# Substitutions in a nanobody against a putative pterin-4-alpha-carbinolamine dehydratase

The surface this nanobody covers is built from two helical stretches and nearby loops, with small and nonpolar side chains lying among charged ones. It belongs to a putative pterin-4-alpha-carbinolamine dehydratase from Actinomycetes. All structures and binding effects described here are computed, and none has been measured.

Target sequence: MSKRTLLTEDEIAAGLAALPDWQREGGAIRRTAETADFRTAIRVVDQVAEAAEELDHHPDIDIRWRTLTFVLSTHSAGGLTGLDLTMAARIDRSLREA

Starting nanobody: QVQLVESGGGLVQAGGSLRLSCAASGYISDLFFMGWFRQAPGKEREGVAAMLFEDDRRLYADSVKGRFTISRDKGKNTVYLQMDSLKPEDTATYYCAALWFLDDPNVSLQWGQGTQVTVSS

Here is the predicted structure of the unmutated complex.
């Protein structure tokens, strides 16, 4: 059956240039951010959850008080896909609007 | 297939200005970014400026902040790079790039052919 298409190295490099707060870690990308307080952190997580359900693509989320860490990869494809870029942009938007 | 058409490069004295433009030859939906990269001889290609279409945010390399301005025409897939206070270190081939979403999870990345910017002392 169909497999998810991995991003090429050029696509990853170009995509990450547009996601400067995200850092590549092997087959994944990661962002850590601080919010104003814990309640804000939870609100951001709830917004990210809505986006993840819409895309059927979910980040790993680590919550330590008001510090959030998001990790994205597409395990079924063995690396990064366009879904990871889309979800990263949605997470950035939630963090910016918080 | 979409093609990116760049214009505006050239030779200019240090302290001068140039304006680059990049227009897509076709319609692009779900654009992630359009922006400018540059490559000088013997160096790796580096990002210069980008327009993020999700939130209209503009990004700049530290080396060009305050001197370069990226802009776009609303309703068009055209971006411009205004380059002021040019330095010899800005000499490079400047490439327009666009990345957009196709079907999930597929994307498309297109590069322009490049335009030379040469800044003399």

Residues are numbered sequentially along each chain, not by an antibody scheme. Each design makes one substitution in the current lead, the best binder so far.

## Phe32Leu

What happens when leucine replaces this CDR1 phenylalanine?

Phe32Leu leaves predicted affinity about the same and is not kept. The ring lies against the target's Ala18 and Leu19, whereas leucine meets Ala89. Neighboring contacts shift, and binder Asp55 loses its salt bridge to target Arg96, so gains and losses may cancel.

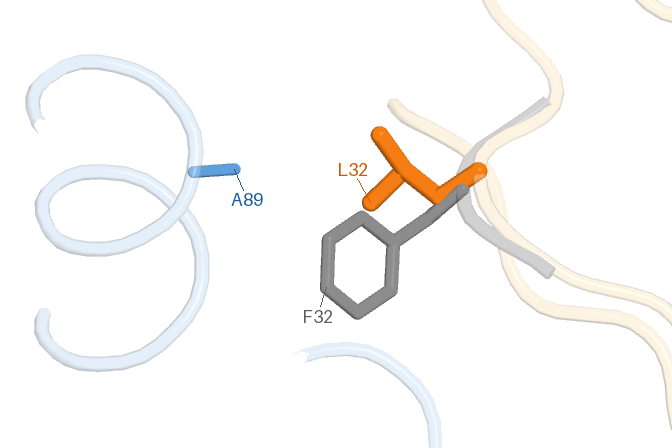
Phe32Leu near target Ala89, with the old binder laid onto the new pose, the old side chain gray, the new one orange and the target blue. Throughout, dashed lines are the polar contacts of just the one model drawn; the text follows the consensus of the predictions, so the two can differ.

## Val107Tyr

How does a larger side chain fare at this CDR3 position?

Val107Tyr is predicted to impair binding and is dropped. Valine nestles against the target's Leu7 and Glu11. Tyrosine may be too bulky there, but the variant cannot be placed reliably, so its contacts are unknown.

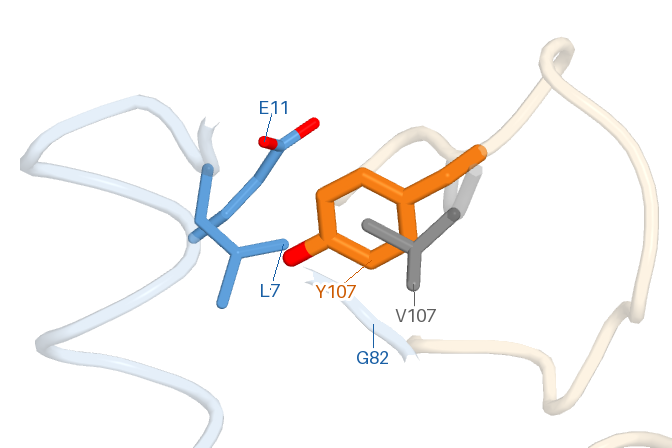
Val107Tyr laid onto the earlier design's pose, with target Leu7, Glu11 and Gly82.

## Asn106Ser

Does shortening the neighboring polar side chain matter?

The predicted effect of Asn106Ser is neutral, so asparagine stays. Its hydrogen bond to target Thr5 gives way to glancing contact with Ser2 and Gly82, suggesting that the bond contributes little.

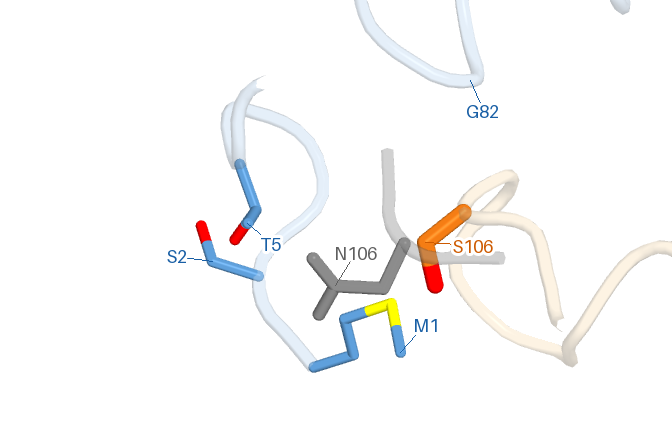
Asn106Ser with target Met1, Ser2, Thr5 and Gly82.

## Phe32Ile

What does isoleucine do in place of the CDR1 ring?

With Phe32Ile, predicted affinity falls, and the starting design remains the current lead. No dependable pose shows what replaces phenylalanine's contacts with target Ala18 and Leu19. Since leucine is tolerated, branching close to the backbone may be the difficulty.

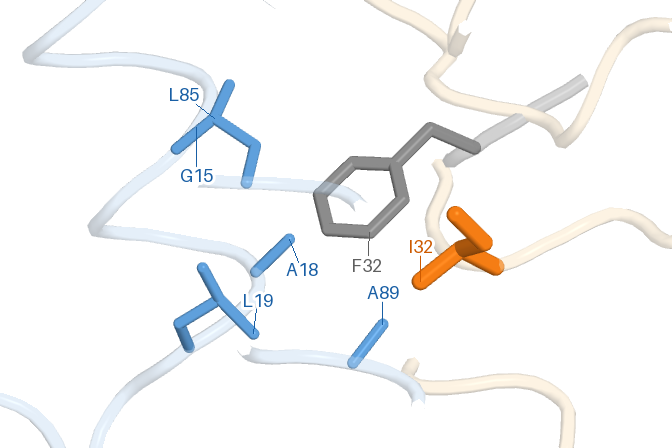
Phe32Ile with target Gly15, Ala18, Leu19, Leu85 and Ala89.

## Pro105Tyr

What follows from exchanging the CDR3 proline for tyrosine?

Pro105Tyr is expected to be a much stronger binder and becomes the current lead. Like proline, tyrosine touches the target's Arg4, Thr81 and Leu83 and forms a backbone hydrogen bond with Gly82. In this model it also reaches Thr74, while binder Asp104 gains a backbone hydrogen bond with target Leu83. A broader ring and a less constrained backbone plausibly seat the loop better.

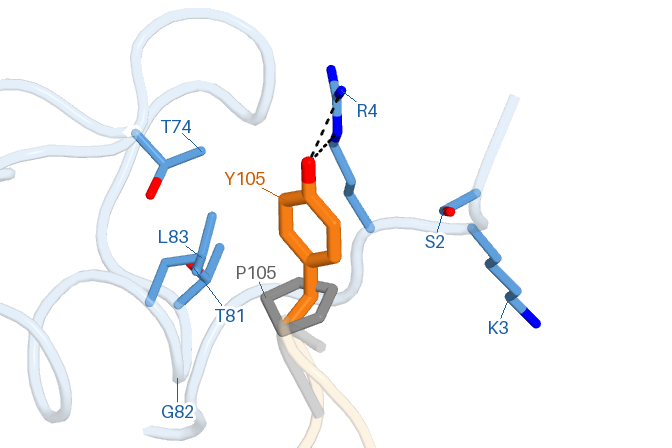
Pro105Tyr with target Arg4, Thr74, Thr81, Gly82 and Leu83.

## Arg57Tyr

How does the complex respond when a CDR2 arginine becomes tyrosine?

Arg57Tyr is predicted to stabilize the complex, making Pro105Tyr/Arg57Tyr the current lead. The binder's arginine holds a positive charge against the target's Arg96. Tyrosine keeps that contact without the charge, probably relieving repulsion. Binder Phe32 also gains contact with target Ala89.

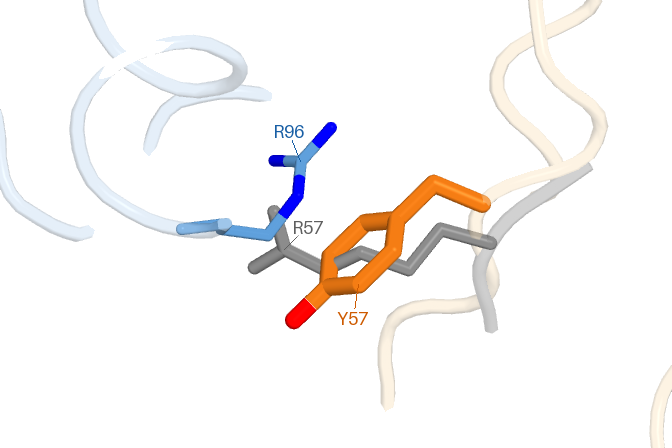
Arg57Tyr beside target Arg96.

## Asn106Lys

What does a positive charge do at binder position 106?

Asn106Lys makes little difference to predicted binding and is not adopted. Lysine rests against target Thr5 instead of hydrogen bonding to it, again suggesting a tolerant position. Binder Leu99 also loses contact with target Leu85, at no apparent cost.

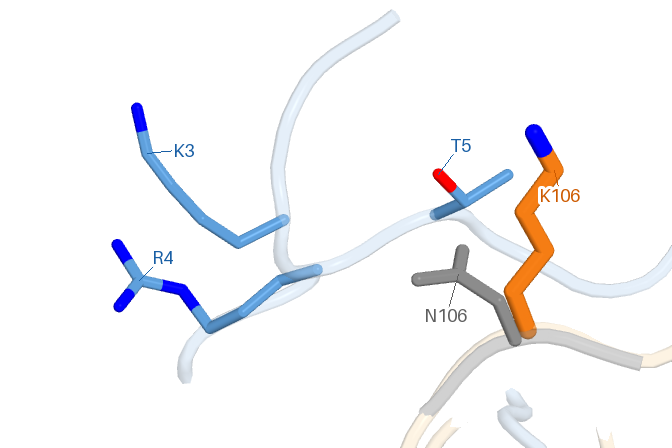
Asn106Lys with target Lys3, Arg4 and Thr5.

## Phe32His

How does histidine's ring compare with phenylalanine's?

Predicted affinity falls sharply with Phe32His, which is discarded. In the current lead, phenylalanine sits among the target's Leu19, Leu85 and Ala89. Histidine only grazes Ala89, and its smaller, polar ring probably suits this nonpolar patch poorly. Binder Glu54 also loses a salt bridge to target Arg90.

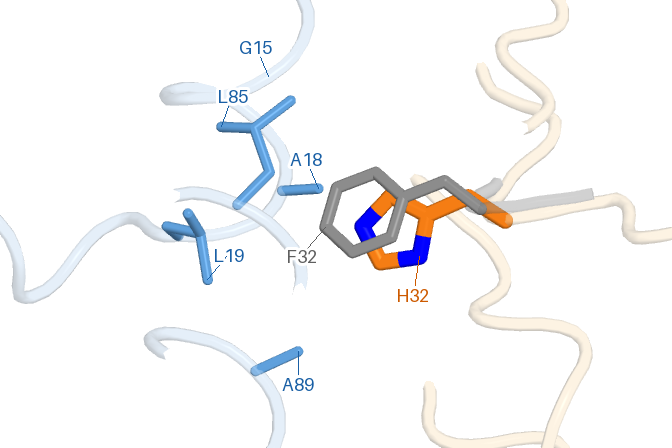
Phe32His with target Gly15, Ala18, Leu19, Leu85 and Ala89.

## Phe101Gln

What comes of trading a CDR3 ring for an amide?

The predicted effect of Phe101Gln is strongly negative, so phenylalanine stays. The ring lies over target Gly82, while glutamine hydrogen bonds to that residue's backbone and to Thr86. Polar groups must shed water to make such bonds, which may be why they fail to repay the lost ring contact.

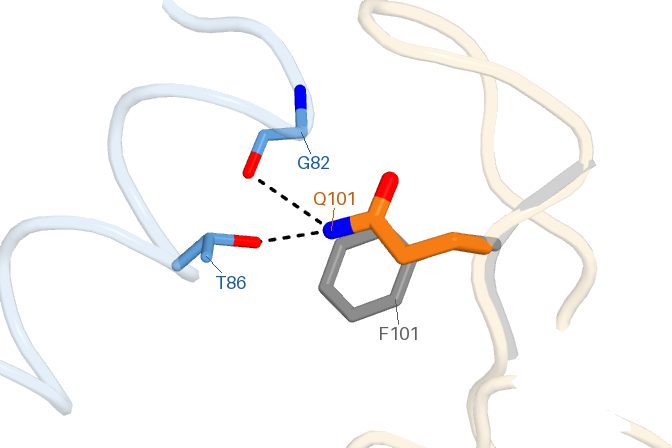
Phe101Gln with target Gly82 and Thr86.

## Arg58Pro

Does placing proline in CDR2 change anything?

Arg58Pro is expected to bind about as well as the current lead and is not carried forward. Neither residue touches the target consistently, which probably explains the indifference.

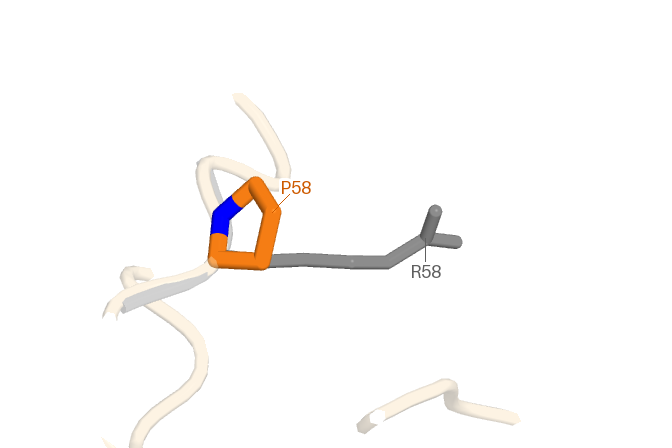
Arg58Pro, with no target residue close enough to be drawn.

## Tyr105Asn

How does a small polar residue fare at binder position 105?

Tyr105Asn is predicted to destabilize the complex greatly and is rejected. Asparagine retains contact with the target's Arg4, Gly82 and Leu83 and adds a hydrogen bond to the Lys3 backbone, but it loses Thr81. Binder Asp104 also stops resting against target Leu83. The new bond seems a poor substitute for the ring's broad surface.

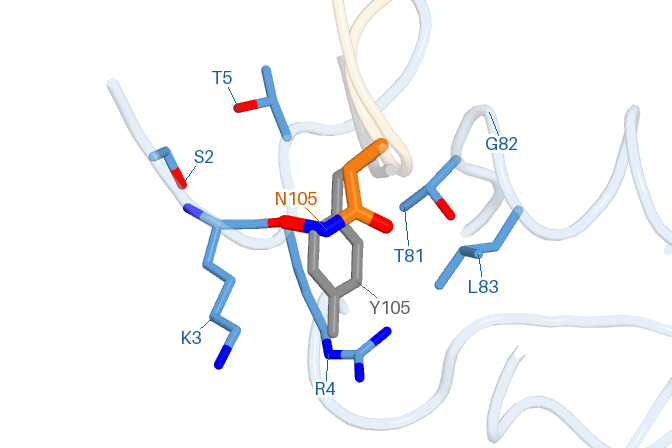
Tyr105Asn with target Lys3, Arg4, Thr81, Gly82 and Leu83.

## Phe32Tyr

What does adding a hydroxyl to binder Phe32 do?

Phe32Tyr is expected to be a far weaker binder, so the current lead stands. Tyrosine keeps contact with target Leu85 and meets Ala18, but leaves Leu19 and Ala89. The ring may shift to avoid burying its hydroxyl, consistent with histidine's poor showing.

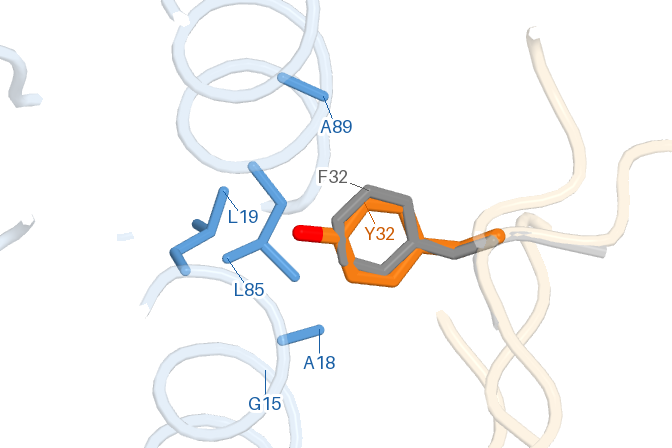
Phe32Tyr with target Gly15, Ala18, Leu19, Leu85 and Ala89.

## Tyr57Trp

Does ring size matter at binder position 57?

Predicted affinity holds roughly steady with Tyr57Trp, and tyrosine is retained. Both rings lean on target Arg96. Avoiding a like charge there appears to count for more than enlarging the ring.

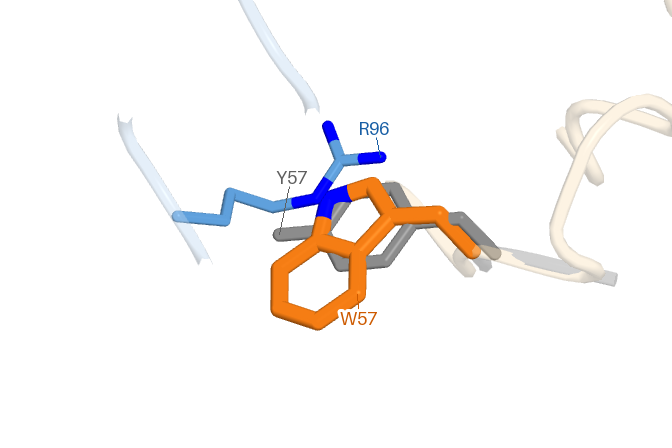
Tyr57Trp beside target Arg96.

## Tyr105Pro

What happens if proline returns now that the binder carries Tyr57?

Tyr105Pro is predicted to impair binding severely and is not kept. Proline touches the same target residues as tyrosine does in the current lead: Arg4, Thr81, Gly82 and Leu83. However, the backbone hydrogen bond between binder Asp104 and target Leu83 disappears. That bond may be part of tyrosine's advantage, though not all of it, since asparagine fares badly without breaking it.

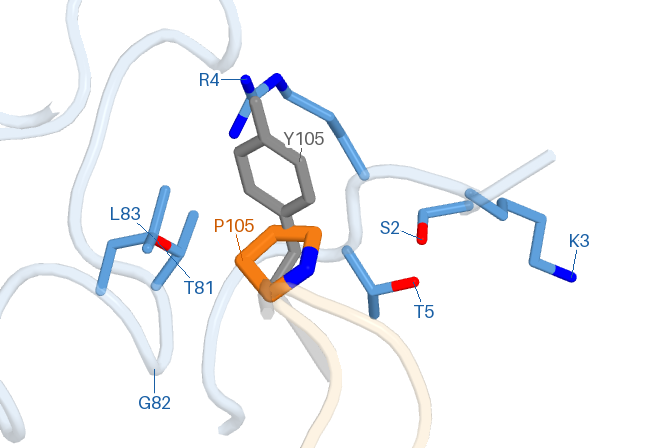
Tyr105Pro with target Arg4, Thr81, Gly82 and Leu83.

## Val107Tyr on Pro105Tyr/Arg57Tyr

How does this substitution behave in the current lead's altered CDR3?

Val107Tyr has a large negative predicted effect here and is set aside. Tyrosine keeps valine's contact with target Leu7 but loses Glu11, reaching instead to Met1, Ser2, Lys3 and the Thr5 backbone. Binder Asp104 loses both its hydrogen bond and its close fit with target Leu83. The loop seems drawn out of its seat toward the target's N-terminus.

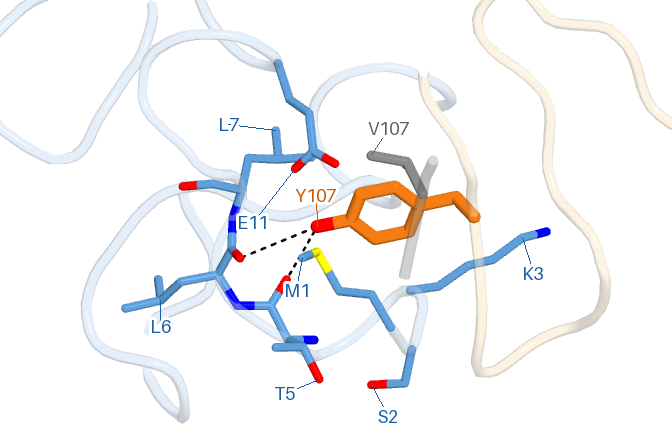
Val107Tyr with target Met1, Ser2, Lys3, Thr5, Leu7 and Glu11.

## Val107Gln

What about a flexible, polar side chain at the same position?

Val107Gln makes predicted affinity fall steeply, so valine stays. Glutamine still touches the target's Leu7 and Glu11 and adds hydrogen bonds to Glu11 and the Leu6 backbone. Yet binder Asp104 again lets go of target Leu83, suggesting that longer side chains here displace the loop.

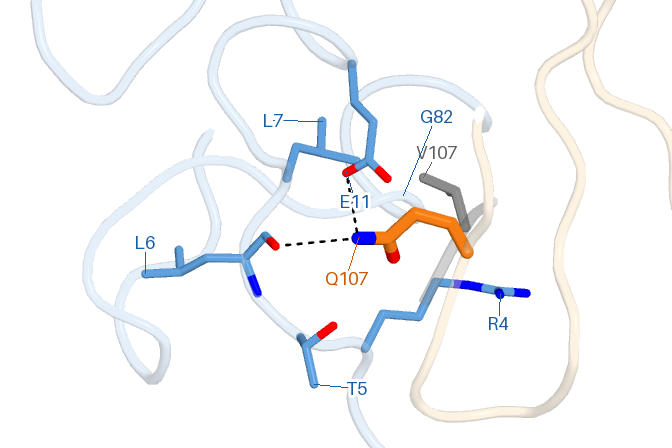
Val107Gln with target Thr5, Leu6, Leu7 and Glu11.

## Leu99Ile

What results from moving a side-chain branch near the start of CDR3?

Leu99Ile is predicted to destabilize the complex and is not adopted. Leucine touches target Leu85, whereas isoleucine turns to Glu11 and Ala14. Binder Phe32 also trades target Ala89 for Ala18. The Leu85 contact vanishes in several neutral designs too, so its loss alone does not explain the result, and the shift at Phe32 may contribute.

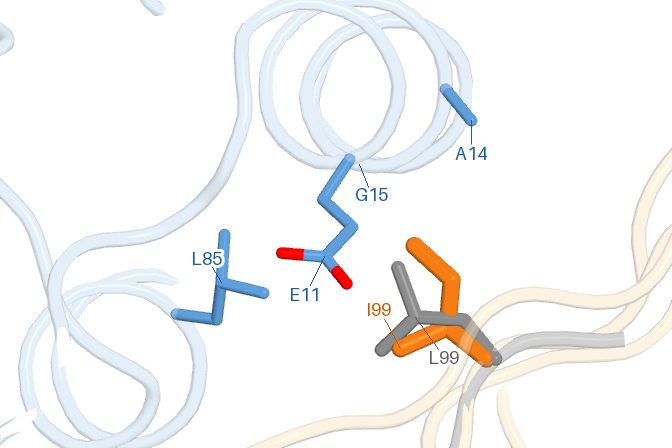
Leu99Ile with target Glu11, Ala14, Gly15 and Leu85.

## Pro105Tyr/Arg57Tyr

The best design overall is Pro105Tyr/Arg57Tyr. It is expected to be a much stronger binder than the starting nanobody, and its interface is modelled with confidence.

Final sequence: QVQLVESGGGLVQAGGSLRLSCAASGYISDLFFMGWFRQAPGKEREGVAAMLFEDDYRLYADSVKGRFTISRDKGKNTVYLQMDSLKPEDTATYYCAALWFLDDYNVSLQWGQGTQVTVSS

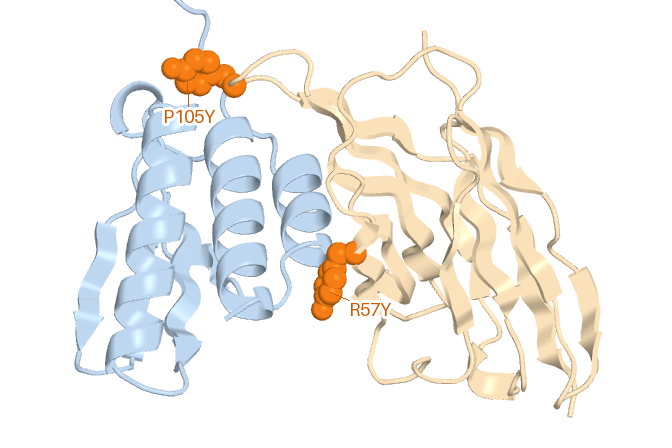
The whole final complex, with the target pale blue, the binder pale orange and the Pro105Tyr/Arg57Tyr side chains as orange spheres.

## What this target wants from a binder

The predictions favor a CDR3 seated against the target's Thr81, Gly82 and Leu83, held by backbone hydrogen bonds from binder Asp104 and Tyr105. Among the binder residues tried, they prefer tyrosine's broad ring at 105, phenylalanine at 101, compact valine at 107 and leucine at 99. Position 106 is tolerant, as is 58 in CDR2.

The target's Leu19, Leu85 and Ala89 patch favors a nonpolar partner at binder position 32: phenylalanine, or possibly leucine, which is tested only in the starting design. The target's Arg90, Arg93 and Arg96 are met by salt bridges from binder Glu54 and Asp55 and by an uncharged aromatic ring at 57.

In the binder, the predictions argue against a positive charge at 57, polar rings at 32, isoleucine at 32 or 99, proline at 105 and longer side chains at 107. They also disfavor trading ring or nonpolar contacts for amides at 101, 105 and 107, where new hydrogen bonds form and predicted affinity still falls sharply.